Designing a Minibinder for an NlpE-like Protein

The target is an NlpE-like protein from Flavobacteriaceae.

Target sequence: MKSKNIIQIVMVAFFMLTLSSFKNIQNAKTITAVFDGAEDYGYNFIFTNDDEDERTITFQNINNDVLKSFDLNSDALIGTKMKVTYTTEILVEEDEDGFEIETEASTITKLEKVK

Starting binder sequence: SLLELGEKIAKKMEEKFPDIKKITIEPQPSKPGEPDGVKFVYSPQLQELIATINLNGEQVKIKIEGDYTPKEWEKVLAELRKIVKEELEKYLNQ

This is the structural model for those sequences.
């Protein structure tokens, strides 16, 4: 009896993932956060939620027109409070065991300084 | 139970990565029509990784919050996948 649940998990996961590797773009979101610098992997912002917890939010990409207006590749804007508008792409893959892996990547599409 | 499975996975992850900020385990019923399976969601913009195990109308979510580079997250994801596979196999063979 134990082995049939493993077979069911593999068969269902395999069926759901045979259409695998779909890219999906979520609707744009806007947050208010403080720029904390750029790294090779993205642009770091510090967000304080309603519970006063600070969290790092990292955006992997930025539209070129936004970067022309706000040079996040320099240190000049570190500490600046901004409204950040971003979209998120979702890549869906299947691993060797039939497990689904979703990877999100976010792109800054608009920045505004906050007073 | 799936809660116990999630707790075993979480404990092993904390042993392997003691600098994980937080692990949350949420057992709940699966939504109607949701298939059995395992899904991992890596959200670098949120600094989080979620494993969801659906089995026989029940699910457990294991959410890992950290402050890692993408290279470090790759290692965390690889180990989470390994641990989930190992513990789920044990769970199903008991």
């Amino acid at each position: 009896m134990k082995s049939k649940n493993i077979i069911q998990i593999v068969m269902v996961a395999f069926f759901m993932l045979t259409l695998s590797s779909f890219k999906n773009i979520q609707n744009a979101k806007t947050i208010t956060a403080v720029f904390d610098g750029a790294e090779d992997y993205g642009y770091n912002f510090i967000f304080t939620n309603d519970d006063e917890d600070e969290r790092t939010i990292t955006f992997q990409n930025i539209n070129n027109d936004v970067l022309k207006s706000f040079d996040l590749n320099s240190d000049a804007l570190i500490g600046t409070k901004m409204k950040v508008t971003y979209t998120t792409e979702i890549l869906v893959e299947e691993d060797e065991d039939g497990f689904e892996i979703e990877t999100e990547a976010s792109t800054i599409t608009k920045l505004e300084k906050v007073k | 139970s799936l809660l116990e499975l999630g707790e075993k996975i979480a404990k092993k992850m904390e042993e392997k990565f003691p600098d994980i900020k937080k692990i949350t385990i949420e057992p709940q019923p699966s939504k109607p029509g949701e298939p059995d399976g395992v899904k991992f969601v890596y959200s670098p913009q949120l600094q989080e990784l979620i494993a969801t195990i659906n089995l026989n109308g029940e699910q457990v979510k294991i959410k890992i919050e950290g402050d890692y580079t993408p290279k470090e997250w790759e290692k965390v994801l690889a180990e989470l996948r390994k641990i989930v596979k190992e513990e789920l196999e044990k769970y199903l063979n008991q």

All structures here are computed, and every verdict on binding comes from a prediction about the interface rather than a measurement.

Q: Round 1 makes the substitution Pro44Ser in a binder loop, where the proline rests against the target's Gln60 and Glu104. What happens?

A: The variant is predicted to bind much worse than the starting design, which is retained. No reliable pose emerges, so its contacts cannot be read. One possibility is that serine is too small to replace proline's packing.

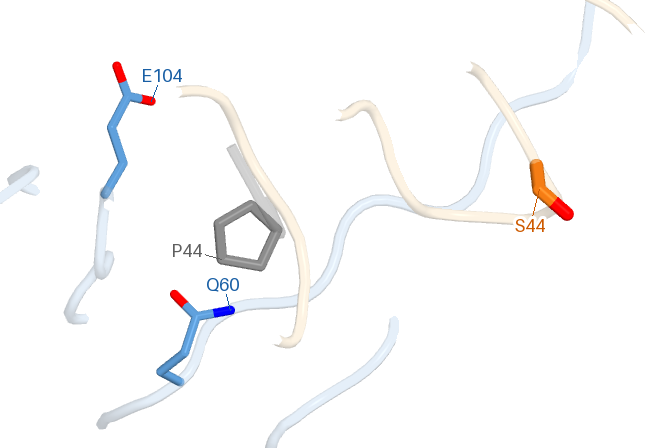
Pro44Ser, overlaid on the earlier design's pose near target Gln60 and Glu104, with the old side chain gray, the new one orange and target residues blue. Each close-up shows one of several predicted models, with close polar atoms joined by dashes; the discussion ignores those that don't recur across predictions.

Q: The binder's loop residue Asp67 only grazes the target's Thr56. What does Asp67Gly do in round 2?

A: Predicted binding is about the same, and the starting design stays. Glycine makes no lasting contact, suggesting that the aspartate's light touch contributes little.

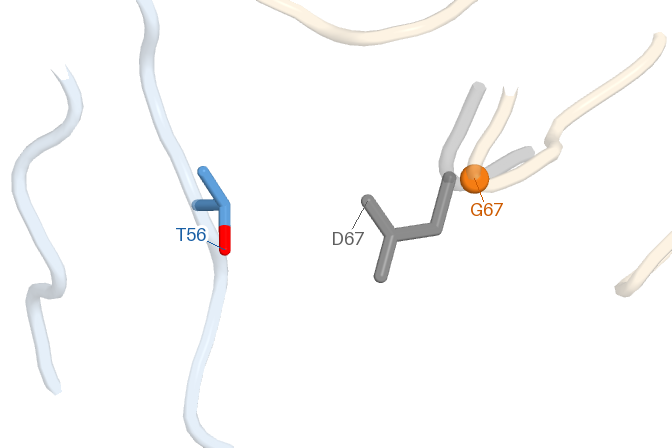
Asp67Gly with target Thr56.

Q: Round 3 tries Leu55Ser in the binder's third strand, where leucine has no persistent contact with the target. How does it fare?

A: It is predicted to bind about as well, and is set aside. Serine does not engage the target either, so the interface probably never feels the loss of the hydrophobic side chain.

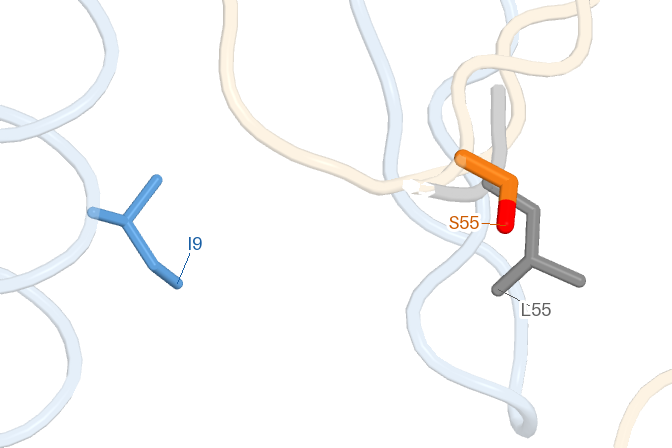
Leu55Ser with target Ile9.

Q: Gln94, at the binder's C-terminus, has no regular partner on the target. What follows from Gln94Ala in round 4?

A: The prediction hardly moves, leaving the starting design in place. Alanine also lacks a partner, as expected outside the binding surface.

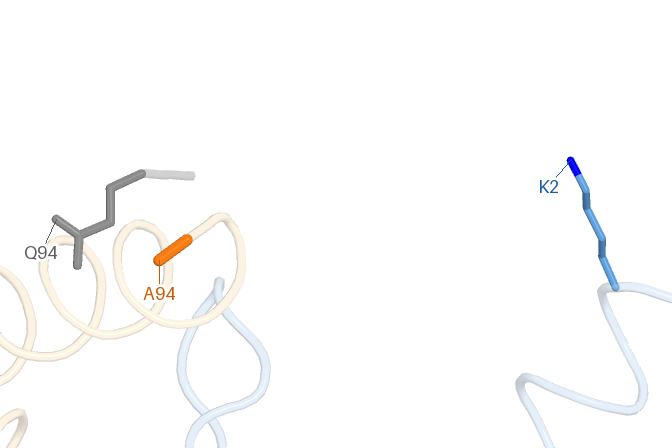
Gln94Ala with target Lys2.

Q: Round 5 brings Val41His/Leu46Phe. Val41, in the binder's second strand, packs against the target's Glu102, while Leu46, in the following loop, makes a backbone hydrogen bond to the target's Arg55. What is the result?

A: The pair is predicted to bind better and becomes the best design so far. His41 lies against the target's Glu102 and Glu104 and hydrogen-bonds to both. Phe46 meets the target's Ile57, and the binder's Phe40 picks up the target's Ile101. Two links disappear: binder Gln45's hydrogen bond to target Glu104, and binder Glu65's salt bridge to target Arg55. A hydrogen-bond donor plausibly suits the glutamates, and an aromatic ring the isoleucine, but neither substitution can be credited alone.

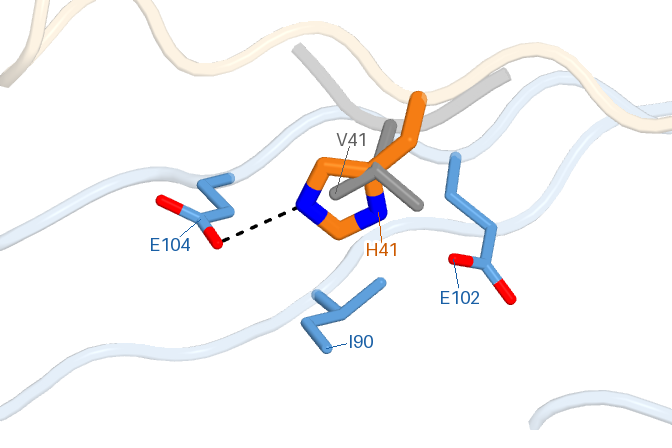
Val41His with target Ile90, Glu102 and Glu104.

Q: The binder's loop residue Gln45 now touches the target's Ile57 and shares a backbone hydrogen bond with its Thr58. What comes of Gln45Met in round 6?

A: This design is predicted to bind better, and Met45 is carried forward. It preserves the backbone bond and packs against the target's Ile57, Thr58, Phe59 and Tyr86, while the binder's Phe46 adds contact with the target's Arg55. The patch is largely hydrophobic, so a flexible, nonpolar methionine likely fits it more comfortably than glutamine's amide.

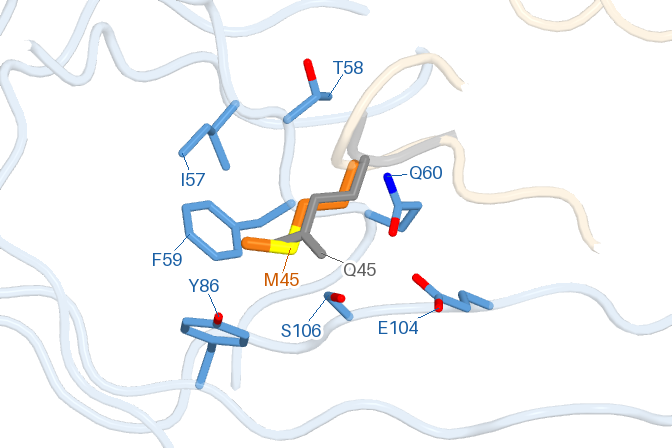
Gln45Met among target residues including Ile57, Thr58, Phe59 and Tyr86.

Q: Round 7 introduces Leu77Glu in the binder's second helix, where leucine brushes the target's Ile101. How does it compare with the best design so far?

A: The two are predicted to bind similarly, so Leu77 remains. Glutamate also just brushes that isoleucine. The binder's Phe40 loses contact with target Ile101, while its Glu48 gains a salt bridge to target Arg55. Position 77 seems too peripheral for its chemistry to matter much.

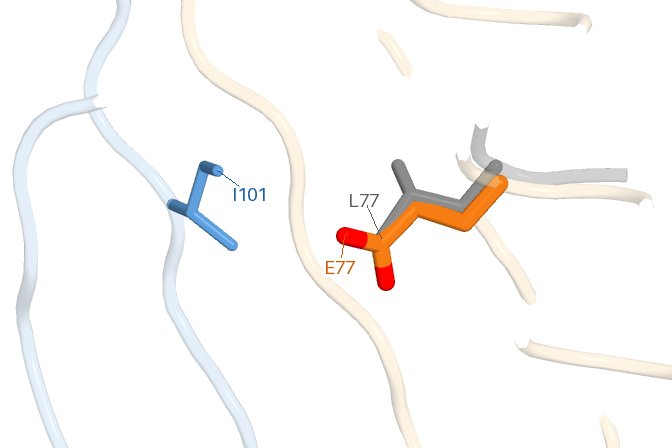
Leu77Glu with target Ile101.

Q: The binder's Phe46 lies against the target's Arg55 and Ile57, and its backbone hydrogen-bonds to that arginine. What does round 8's Phe46Glu do?

A: The variant is predicted to bind worse and is dropped. Glutamate keeps the backbone bond and forms a salt bridge with the arginine, but the ring's packing is gone. Next door, the binder's Met45 loses both its backbone bond and its packing with target Thr58. An exposed charge pair apparently cannot repay the loss of nonpolar contact.

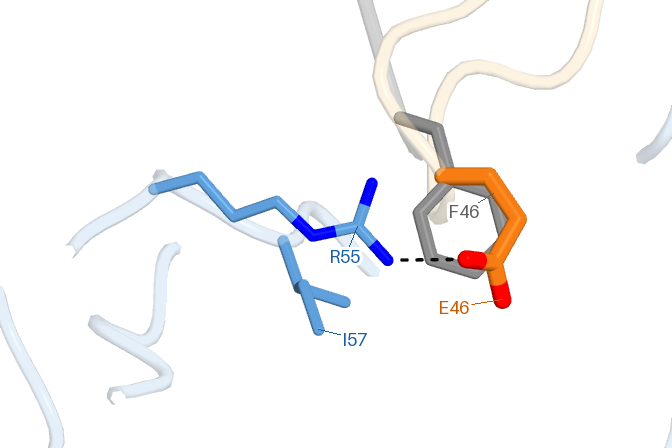
Phe46Glu with target Arg55 and Ile57.

Q: In round 9, Glu48Gly alters a residue of the binder's third strand that makes glancing contact with the target's Arg55. What is the effect?

A: Predicted binding is worse, so Glu48 stays. Glycine has no sustained contact with the target, though so faint a lost contact hardly explains the result. Glutamate may attract the arginine from a distance, or glycine may loosen the strand.

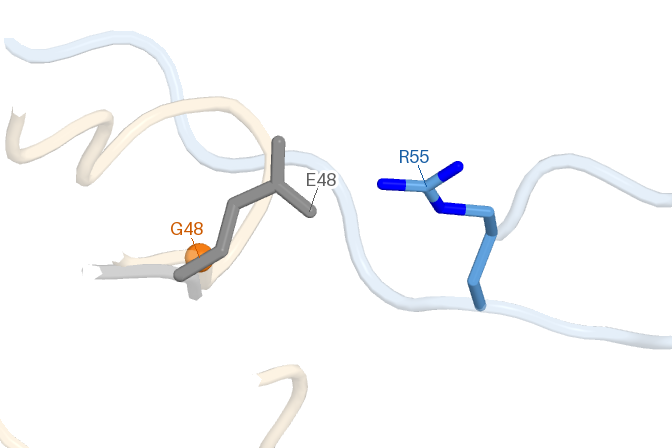
Glu48Gly with target Arg55.

Q: Round 10 tries Pro44Lys. The binder's proline still sits against the target's Gln60 and Glu104. How does lysine do?

A: With lysine, the binder is predicted to bind better, and this becomes the best design so far. Lys44 packs against the target's Gln60 and Thr103 and forms a backbone hydrogen bond with its Glu104, although the binder's Met45 no longer packs against target Thr58. Unlike proline, lysine has a backbone NH to donate. So does serine, which fared poorly in an earlier design, so lysine's long side chain probably matters too.

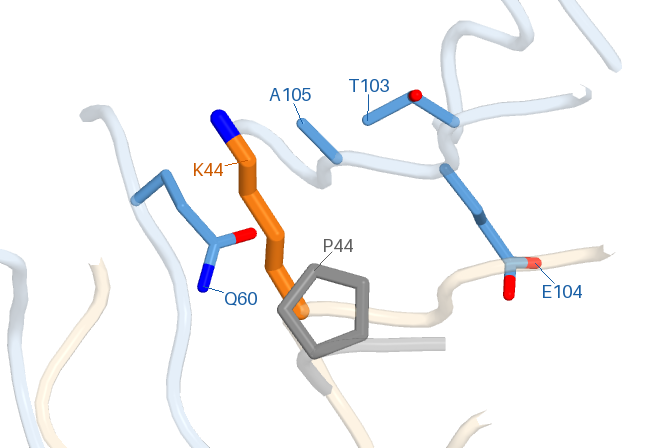
Pro44Lys with target Gln60, Thr103, Glu104 and Ala105.

Q: Round 11 combines Phe40Asn/Lys85Asn. Phe40, in the binder's second strand, contacts the target's Phe99 and Ile101 and pairs through its backbone with the target's Glu100 and Glu102. Lys85, in the binder's second helix, packs and forms a salt bridge with the target's Asp97. What happens?

A: The combination is predicted to bind much worse and is discarded. Asn40 keeps the backbone bonds but loses the hydrophobic packing. Asn85 touches the target's Phe99 instead of Asp97, and the salt bridge from binder Arg81 to target Glu96 also goes. Lost packing and lost charge pairing could both contribute, and this round cannot separate them.

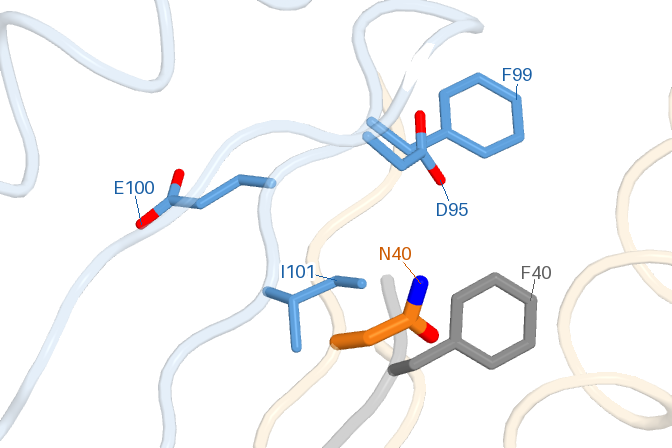
Phe40Asn with target Asp95, Phe99, Glu100 and Ile101.

Q: Round 12 makes His41Arg/Thr69Leu. The binder's His41 lies against the target's Glu102 and Glu104, hydrogen-bonding to the former, and its loop residue Thr69 skims the target's Tyr41. What is the outcome?

A: There is no clear change in predicted binding, and neither substitution is kept. Arg41 forms salt bridges with both glutamates, and Leu69 settles against the tyrosine. Arginine may simply replace what histidine already supplies, or the two substitutions may offset each other.

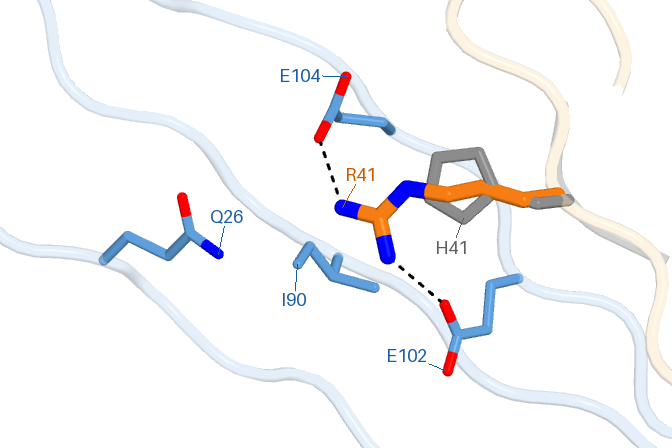
His41Arg with target residues including Glu102 and Glu104.

Q: Round 13 applies Phe46Glu to the binder that now carries Lys44. Phe46 still packs against the target's Arg55 and Ile57, with a backbone bond to the arginine. How does it go?

A: Again the variant is predicted to bind worse, and Phe46 is retained. This time glutamate scarcely reaches the arginine, although the binder's Met45 gains contact with target Ser106. A decline with or without the salt bridge points to lost packing as the likely cause.

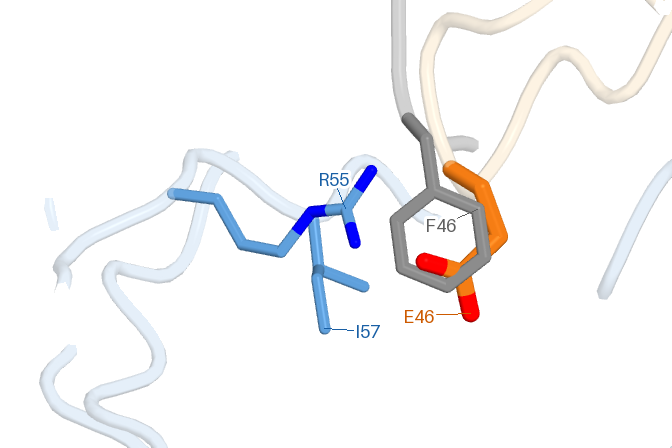
Phe46Glu with target Arg55 and Ile57.

Q: Round 14 tests Phe40Leu, replacing the binder ring that contacts the target's Phe99 and Ile101. What does the prediction say?

A: Leucine is predicted to bind about as well, so phenylalanine stays. Leu40 holds the backbone bonds and the contact with target Ile101, while the binder's Val84 now touches target Phe99. Binder Phe46 loses its backbone bond to target Arg55. An aromatic ring appears dispensable at position 40, perhaps because a neighbor can compensate.

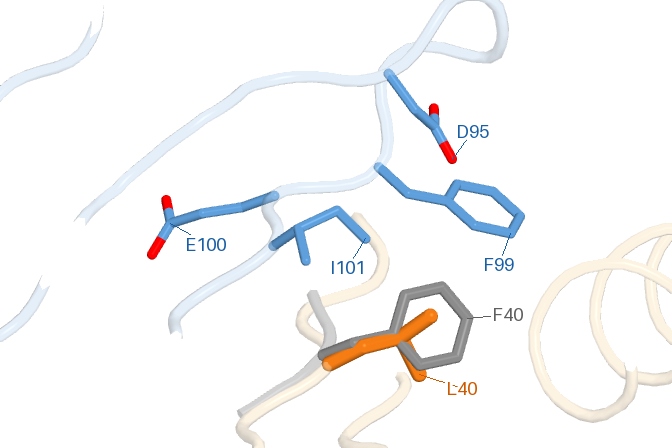
Phe40Leu with target Asp95, Phe99, Glu100 and Ile101.

Q: The binder's loop residue Asp36 makes no consistent contact with the target. What does Asp36Asn do in round 15?

A: Predicted binding is essentially unchanged, and Asp36 remains. Asparagine makes no steady contact either, so this charge seems too remote to matter.

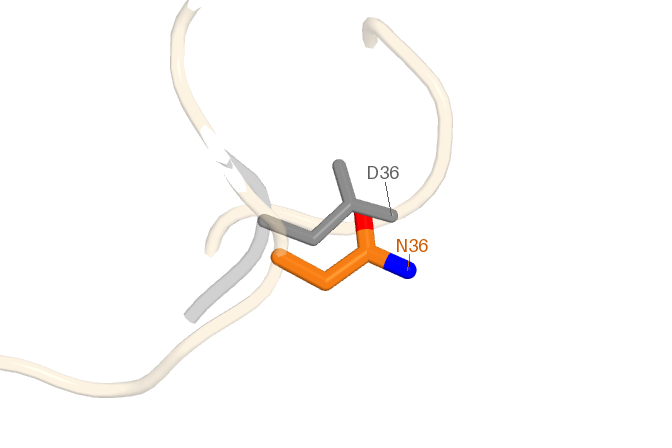
Asp36Asn, with no target residue near enough to be drawn.

Q: Round 16 makes Phe46Tyr, adding a hydroxyl to the binder ring that rests on the target's Arg55 and Ile57. How does it fare?

A: The designs come out about level in predicted binding, and Phe46 is kept. Tyrosine packs against both target residues, though the backbone bond to the arginine is absent. Set beside the glutamate results, this suggests that the ring's packing counts for more than that bond.

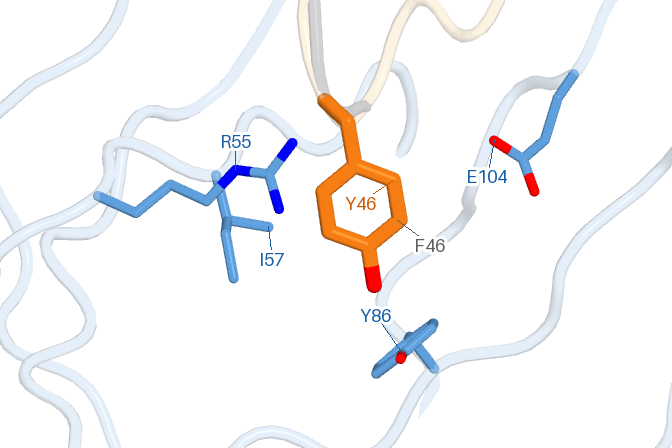
Phe46Tyr with target Arg55, Ile57, Tyr86 and Glu104.

Q: In round 17, Phe40Lys puts a charge where the binder's phenylalanine meets the target's Phe99 and Ile101. What results?

A: The variant is predicted to bind much as before and is not adopted. Lys40 keeps the backbone bonds, packs against target Ile101 and forms a salt bridge with target Asp95. The binder's Arg81 gives up its own links to those two residues and leans on target Glu96. Among other shifts, binder Leu77 packs against target Ile101, and binder Val38 loses its backbone bond to target Glu100. Lysine's hydrocarbon stem may stand in for the ring, while its salt bridge merely replaces another.

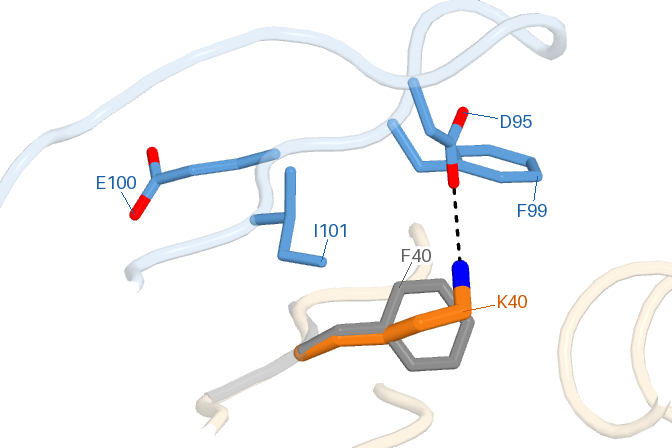
Phe40Lys with target Asp95, Phe99, Glu100 and Ile101.

Q: Round 18 shortens a side chain in the binder's third strand with Gln47Asn. The glutamine has no stable contact with the target. What is the effect?

A: The variant is predicted to bind better and is kept. Asn47 hydrogen-bonds to the target's Thr58, probably because the shorter side chain holds its amide in a more suitable place.

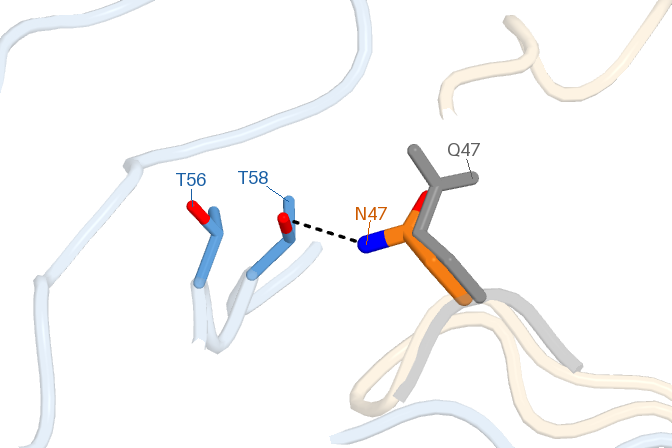
Gln47Asn with target Thr56 and Thr58.

The best design overall carries Val41His/Pro44Lys/Gln45Met/Leu46Phe/Gln47Asn. It is predicted to bind much better than the starting design, with a confidently modelled interface.

Final binder sequence: SLLELGEKIAKKMEEKFPDIKKITIEPQPSKPGEPDGVKFHYSKMFNELIATINLNGEQVKIKIEGDYTPKEWEKVLAELRKIVKEELEKYLNQ

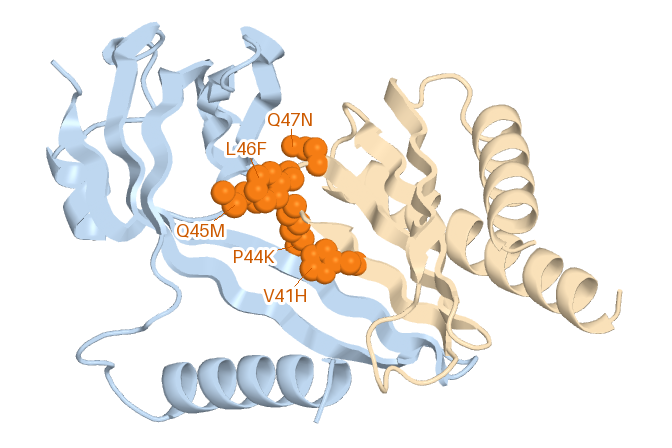
The whole final complex, with the target pale blue, the binder pale orange and the side chains that differ from the start as orange spheres.

Against this target, the predictions favor a binder strand, residues 38 to 43, that pairs through its backbone with the target's Glu100, Glu102 and Glu104. Side chains that are positive or donate hydrogen bonds, such as the binder's Lys39, His41 and Ser43, complement that acidic edge. Position 40 accepts phenylalanine, leucine or lysine, each offering hydrocarbon to the target's Ile101. From the binder's helix, Arg81 and Lys85 pair with the target's Asp95, Glu96 and Asp97.

In the binder segment after that strand, the predictions favor a long side chain with a free backbone NH at 44, methionine at 45 for the target's Ile57, Phe59 and Tyr86, and an aromatic ring at 46 for its Arg55 and Ile57. They also favor asparagine at 47 to reach the target's Thr58, and glutamate at 48 near its Arg55. They argue against serine at 44, glutamate at 46, glycine at 48, and asparagine at both 40 and 85 together. The substitutions tried at binder positions 36, 55, 67, 77 and 94 make little predicted difference.